Minibinder mutations against a Por secretion system sorting domain

The target is the Por secretion system C-terminal sorting domain-containing protein from Epilithonimonas.

Target sequence: MVTLAADNSGKNGILIYKDNENFIVKSENNLDEVSVYDTVGRLIYISKNAKKEVLINKNNLPEGMYIIKAISRNTTITKKVLK

Starting minibinder: SSKYREQVAFFRAAINEMKADGVDPKKIKEIENKFEALRKKNGKGKPIPKKELKAFYKEIEKILGGKYTRYKHFFDYVLENN

In silico complex, binder last:
Amino acid sequence: MVTLAADNSGKNGILIYKDNENFIVKSENNLDEVSVYDTVGRLIYISKNAKKEVLINKNNLPEGMYIIKAISRNTTITKKVLK
Amino acid sequence: SSKYREQVAFFRAAINEMKADGVDPKKIKEIENKFEALRKKNGKGKPIPKKELKAFYKEIEKILGGKYTRYKHFFDYVLENN
Repeated sequence: MVTLAADNSGKNGILIYKDNENFIVKSENNLDEVSVYDTVGRLIYISKNAKKEVLINKNNLPEGMYIIKAISRNTTITKKVLK
Repeated sequence: SSKYREQVAFFRAAINEMKADGVDPKKIKEIENKFEALRKKNGKGKPIPKKELKAFYKEIEKILGGKYTRYKHFFDYVLENN
């Protein structure tokens, strides 16, 4: 798998990026929550399964901006991603 | 502009989380009204200057009190990437 060099380096051990099929969230520690919001701020995806990797299939999502929130331990990060 | 759309989208996401968390609707409406006034003053479609965003987010903190930290991450992203 190729991680884009222009992606944010993992802040607090959490990395948010994408490939052709998915938005991808990876963490050194379990992800207590991963949430995705669309351009009107609507929550369109949530995972609370305490995994170190969450894949969010984006094939059926409209092109545009999305907001991904990831929570791990005491850290919450939020990042804009484009489809 | 992409900065303007980002500012609006992150604000809307924060508002939706406040609603889902059961934040007092009167407080939410006050915050929404303040954001709308700021957008109108600045001109729709134009990114709000960072200084004015910071001041607005501090107003949100005053309105929400201790609950503000729950939503701070939305606002921090916008300020860091203005």

All structures and binding effects here are computed predictions, not experimental measurements.

Mutant 1. E6→D/E80→I is predicted to bind worse than the template, meaning the best design so far, here the starting one. In binder helix 1, E6 lies against target K80 and forms a salt bridge with it, and the shorter D6 keeps both interactions. Binder position 80, in helix 4, has no stable target contact with either side chain. The contacts do not explain the loss, and the pair is dropped.

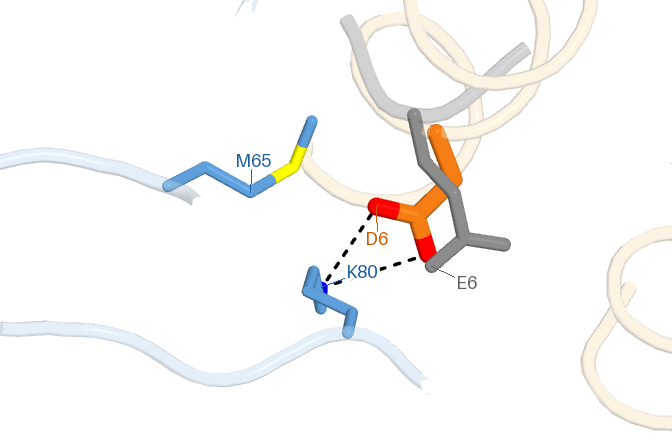
E6→D beside target M65 and K80, with the old side chain gray, the new one orange and target residues blue. Only one of the repeated predictions is pictured each time, with dashes for its possible hydrogen bonds; only those that persist from model to model count as bonds in the text.

Mutant 2. E6→A/Y77→L gives a large predicted loss. In the template, Y77 of helix 4 rests against target K79 and K80 and hydrogen bonds to the K80 backbone. Alanine cannot replace the E6 salt bridge, and leucine has neither ring nor hydroxyl. The mutant cannot be placed reliably on the target, perhaps because both holds on K80 go at once.

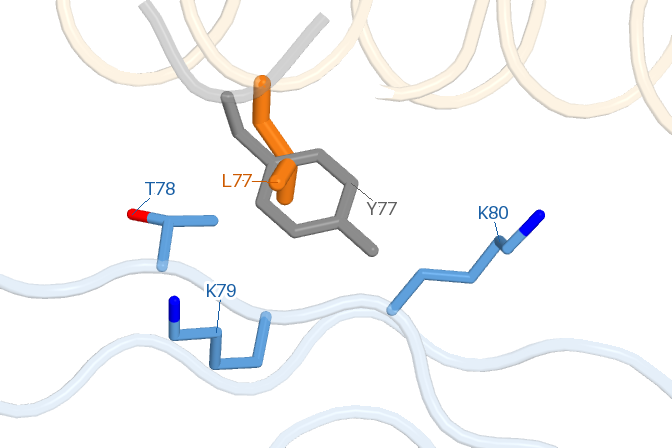
Y77→L with target T78, K79 and K80.

Mutant 3. F10→Y ranks far lower. The F10 ring projects from helix 1 onto the target's strands at I67, T78 and K80, where it can cover nonpolar side-chain carbons. With tyrosine, the model finds no dependable binding arrangement. The added hydroxyl may be too bulky or too polar for this spot.

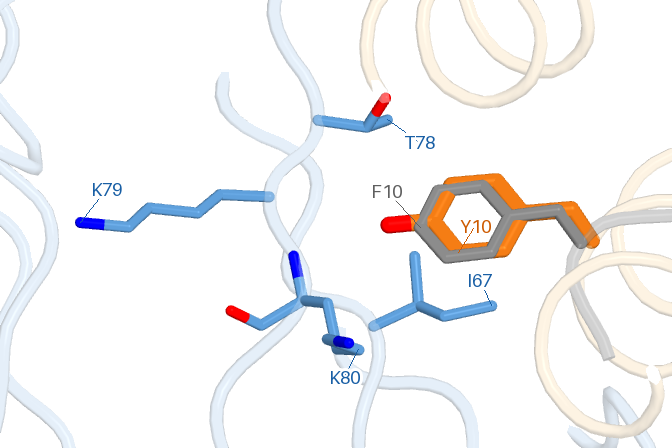
F10→Y among target I67, T78, K79 and K80.

Mutant 4. H73→W, in helix 4, is expected to reduce affinity sharply. H73 touches target K69 and T76 and hydrogen bonds to T78. Tryptophan keeps the T76 contact but loses K69, and the bond to T78 now comes from its backbone. Binder F10 also loses contact with T78, suggesting that the larger ring disturbs the fit of both helices.

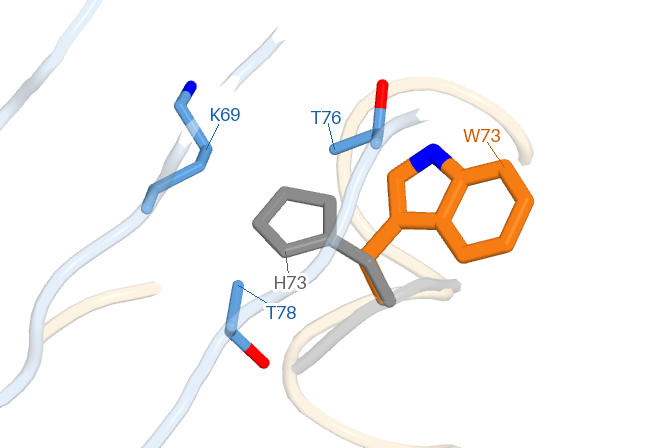
H73→W with target K69, T76 and T78.

Mutant 5. F10→W is predicted to bind much worse. Phenylalanine's contacts with target I67, T78 and K80 give way to an uncertain placement of the binder, as with tyrosine. Both replacements are larger and add a polar group, so the site appears to favor a compact, purely nonpolar ring.

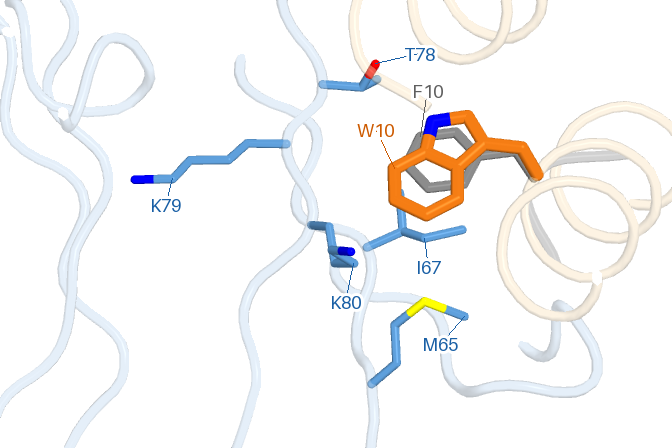
F10→W with target M65, I67, T78, K79 and K80.

Mutant 6. E80→A leaves the ranking about the same, and the template stays. Neither side chain at this helix 4 position engages the target consistently, so the glutamate seems dispensable. This casts some suspicion on E6→D in mutant 1, although isoleucine at position 80 need not behave like alanine.

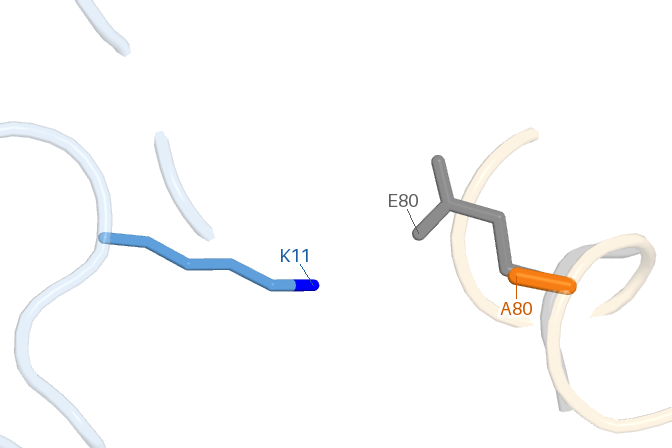
E80→A with target K11.

Mutant 7. E17→L/F74→Y brings a large predicted loss. E17, in helix 1, lies against target Y37, hydrogen bonds to it and forms a salt bridge with target K69, though it also sits near the like-charged E33. F74, in helix 4, touches target Y37 and T78. Leucine cannot make glutamate's polar bonds, and tyrosine adds a hydroxyl at the interface. The modelled complex is too uncertain to show new contacts, and either mutation could be responsible.

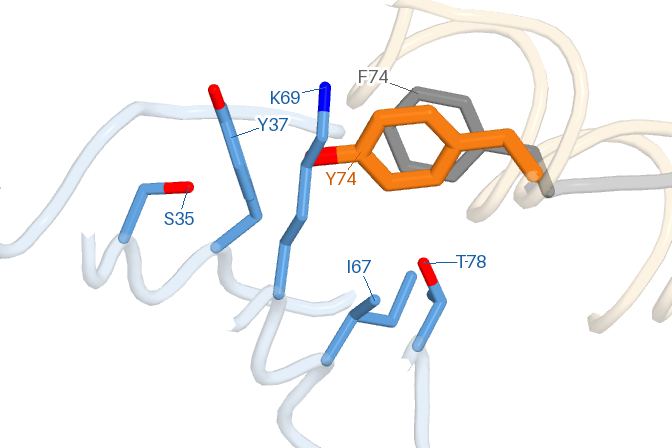
F74→Y with target S35, Y37, I67, K69 and T78.

Mutant 8. A9→E ranks lower. The small A9 side chain in helix 1 sits against T39 in a target loop. With glutamate, the binder adopts a different orientation, in which E9 only grazes target L15. A long, charged side chain probably cannot fit the close approach to T39.

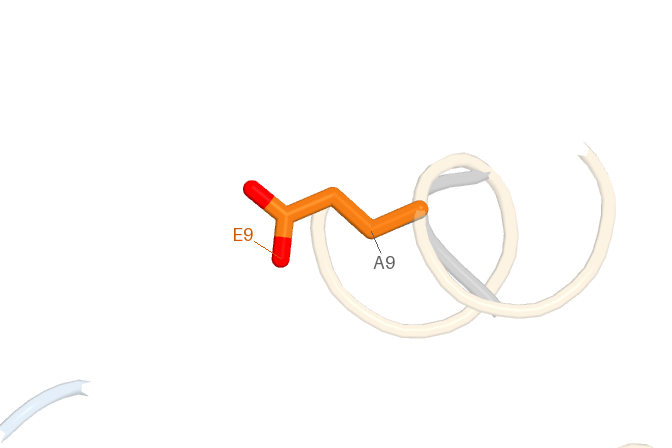
A9→E with the old binder overlaid on the new pose and no target residue close enough to draw.

Mutant 9. E17→M is expected to reduce affinity greatly. Methionine only brushes target E33, S35, Y37 and K69, giving up the hydrogen bond to Y37 and the salt bridge to K69. Helix 4 changes partners too: binder H73 loses its K69 contact and T78 hydrogen bond, F74 reaches target I67, and R70 pairs with target E33 while nearing the positive K69. These new contacts apparently cannot make up for the lost polar bonds.

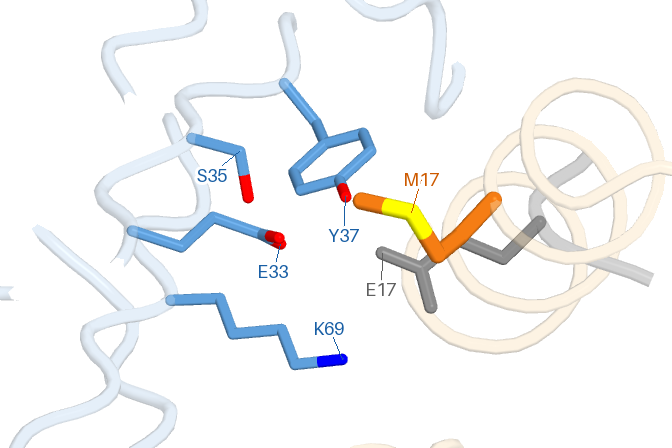
E17→M with target E33, S35, Y37 and K69.

Mutant 10. A13→V gives a predicted gain and becomes the template. From helix 1, alanine touches target Y37, while valine reaches both Y37 and G41. Its extra methyl groups plausibly fill space between the aromatic ring and the loop, where glycine leaves the backbone exposed. Binder E17 also no longer sits close to target E33, which may ease repulsion. The gain comes even though binder F74 loses its contact with Y37.

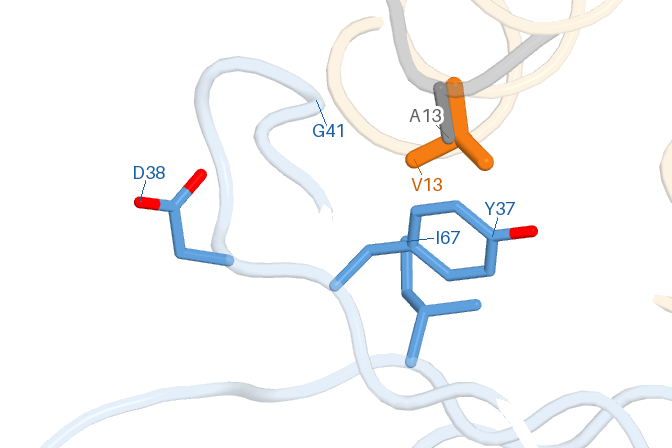
A13→V with target Y37, D38, G41 and I67.

Mutant 11. E17→S is predicted to bind far worse than the new template. Serine makes only glancing contact with target Y37, and both the Y37 hydrogen bond and the K69 salt bridge disappear. Taken with the methionine and leucine mutants, this suggests that neither bulk nor polarity alone is enough, and that the position needs glutamate's reach and negative charge.

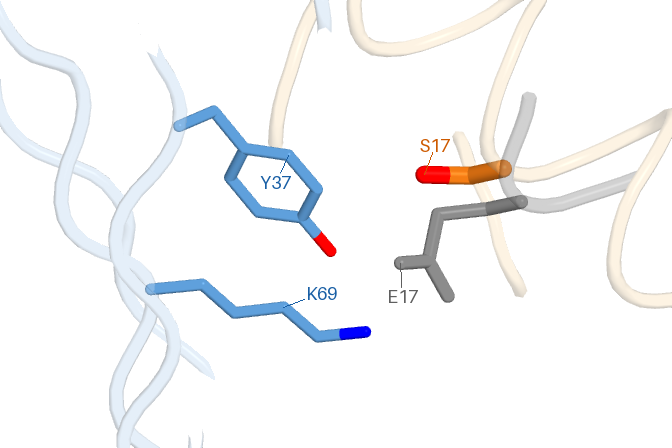
E17→S with target Y37 and K69.

Mutant 12. N33→K makes no clear difference to predicted binding and is not kept. The position lies in binder helix 2, where neither asparagine nor lysine has a lasting target contact. Elsewhere, binder E6 settles against target K80, without a matching change in rank.

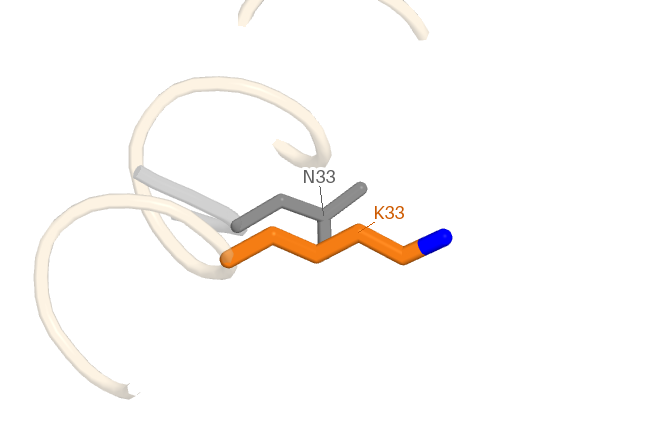
N33→K, with no target residue near enough to draw.

Mutant 13. R70→K ranks level with the template, which is retained. This helix 4 residue holds no persistent contact with the target before or after. The mutation preserves the positive charge, and nothing in the interface appears to depend on arginine's particular shape.

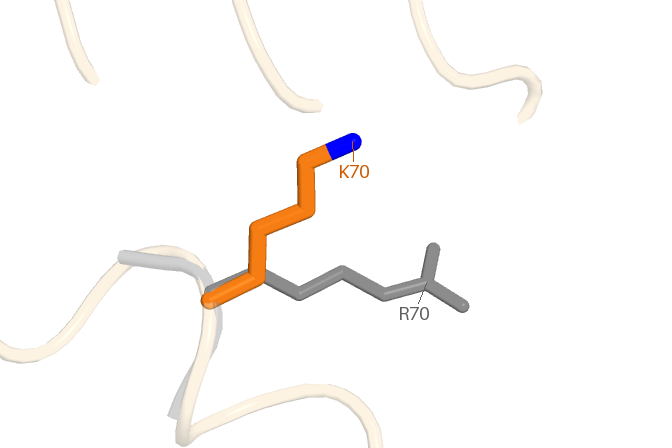
R70→K, with no target residue in drawing range.

Mutant 14. A9→G/N16→R, both in helix 1, is expected to reduce affinity. Glycine removes the methyl group that rests on target T39, leaving only faint contact with T39 and I67. Arginine trades the N16 hydrogen bond to the target G41 backbone for contact with Y37, and binder V13 loses G41 as well. A looser hold on this target loop is a likely cause, and glycine may also destabilize the helix, but the two mutations' shares cannot be separated.

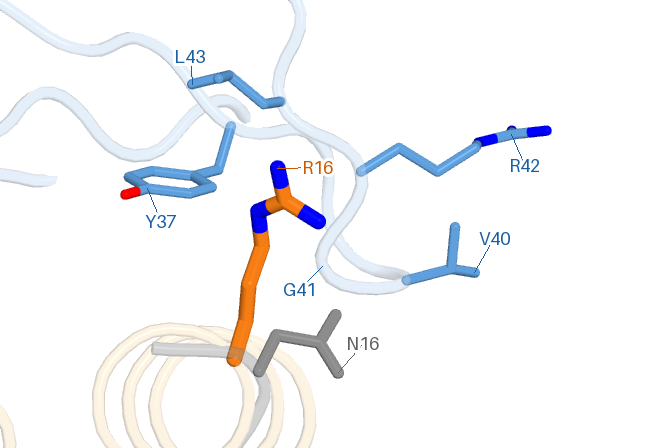
N16→R with target Y37, V40, G41, R42 and L43.

Mutant 15. T69→K is predicted to bind about as well as the template and is set aside. Binder position 69, in helix 4, forms no regular target contact as threonine or lysine, which probably explains the tolerance. As in mutant 12, binder E6 comes to lie against target K80 with no evident benefit.

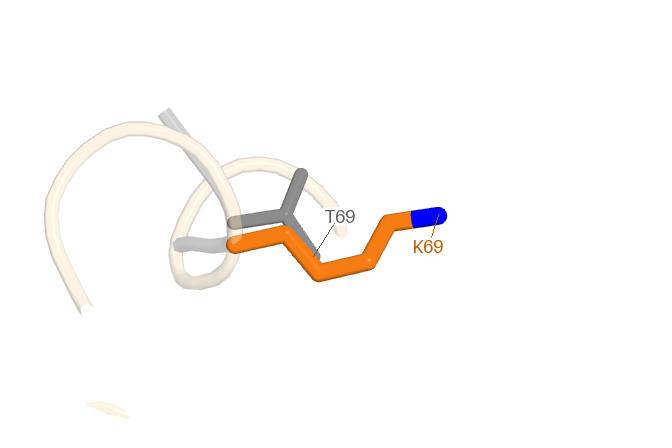
T69→K, with no target residue close enough to show.

Mutant 16. R5→A/N82→Q is expected to enhance affinity, and both mutations enter the template. Position 5, in helix 1, only skims target M65 as either arginine or alanine, and position 82, at the binder's C-terminus, stays out of steady contact. The contacts therefore do not account for the gain. Removing a positive charge near a lysine-rich target face could help, but neither mutation is tested alone.

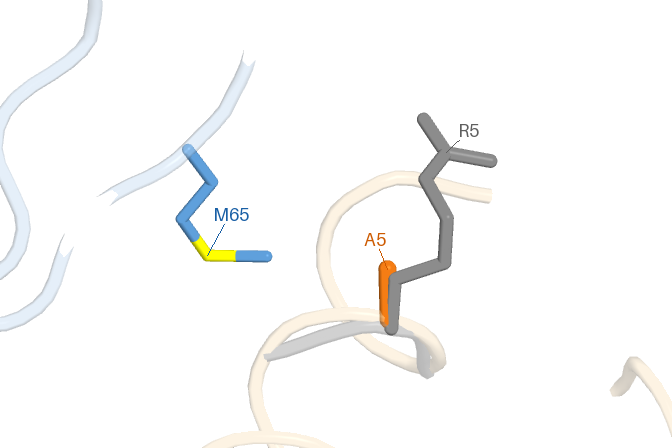
R5→A with target M65.

Mutant 17. F10→Y/Y77→L ranks far below the updated template. Y10 keeps the contacts with target I67 and T78, but exchanges packing against K80 for a hydrogen bond to its backbone. Y77 spans target T78, K79 and K80 and bonds to that same backbone, whereas L77 touches only T78. Moving the hydroxyl to position 10 does not seem to replace the lost coverage of the lysines. F10→Y already gives a large predicted loss alone in mutant 3, so the cost of Y77→L itself remains uncertain.

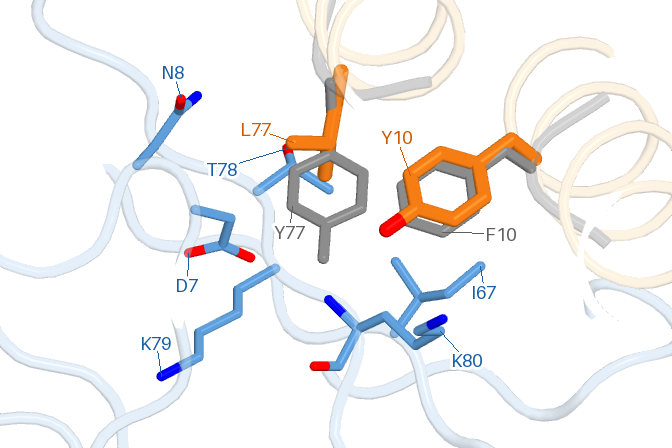
F10→Y/Y77→L with target D7, N8, I67, T78, K79 and K80.

Mutant 18. N33→K, now on the template carrying A5 and Q82, has no appreciable predicted effect and is left out. This helix 2 position again lacks stable target contacts with either residue, consistent with a site outside the interface.

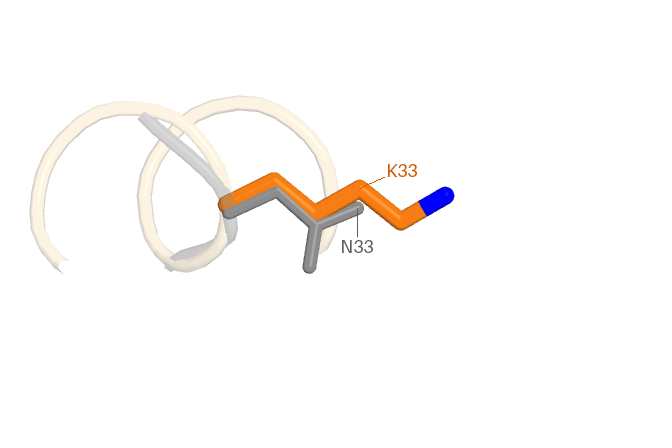
N33→K, with no target residue close enough to appear.

Mutant 19. T69→K on the same template leaves predicted binding essentially unchanged and is not adopted. Neither threonine nor lysine at this helix 4 position engages the target steadily, so the added charge seems to find no partner.

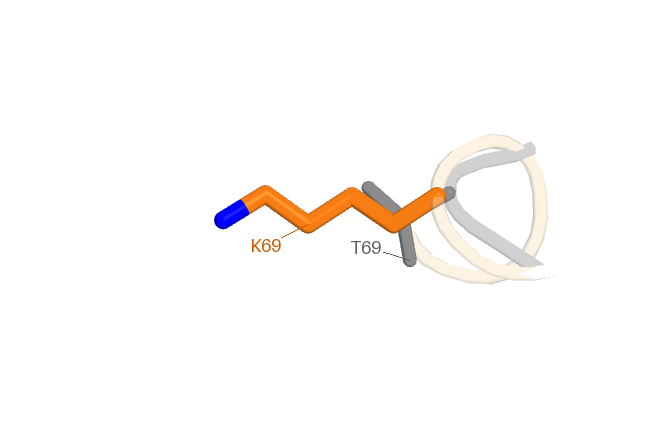
T69→K, with no target residue near enough to be drawn.

The best design overall is mutant 16, which carries R5→A/A13→V/N82→Q relative to the start. It is predicted to bind better than the starting design, and its interface is modelled with confidence.

Final sequence: SSKYAEQVAFFRVAINEMKADGVDPKKIKEIENKFEALRKKNGKGKPIPKKELKAFYKEIEKILGGKYTRYKHFFDYVLENQ

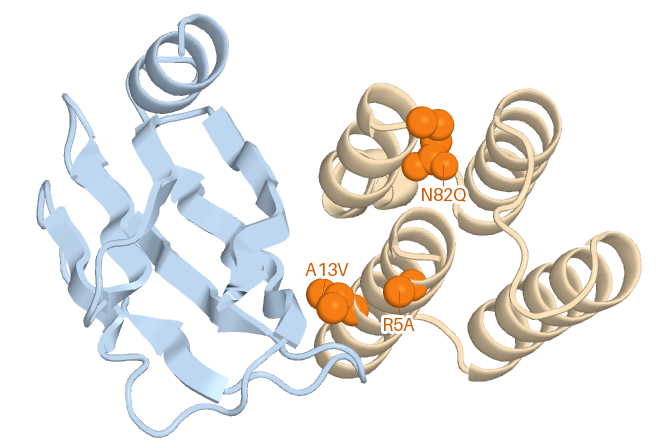
The whole final complex, with the target pale blue, the binder pale orange and side chains that differ from the start as orange spheres.

The predictions favor a binder that lays helices 1 and 4 across the target's strands and the adjoining loop from T39 to G41. On the strands, they favor phenylalanine at binder position 10, covering target I67, T78 and K80, and a glutamate at 17 that reaches both target Y37 and K69. Position 73 suits a modest polar ring such as histidine, which touches target K69 and T76 and hydrogen bonds to T78. E6 pairs with target K80, F74 rests on T78, and Y77 covers T78 through K80 while bonding to the K80 backbone. These three binder residues look worth keeping, though each is changed only alongside another mutation.

Along the loop, the predictions favor a close fit from small side chains: alanine at binder position 9 against target T39, and valine at 13 against Y37 and G41. N16 supplies a hydrogen bond to the G41 backbone, and R12, never varied, lies against target V40. The changes to avoid are larger rings at binder positions 10 and 73, a long acidic residue at 9, and uncharged replacements at 17. At the periphery, A5 and Q82 are favored as a pair, while N33→K, T69→K, R70→K and E80→A make little predicted difference.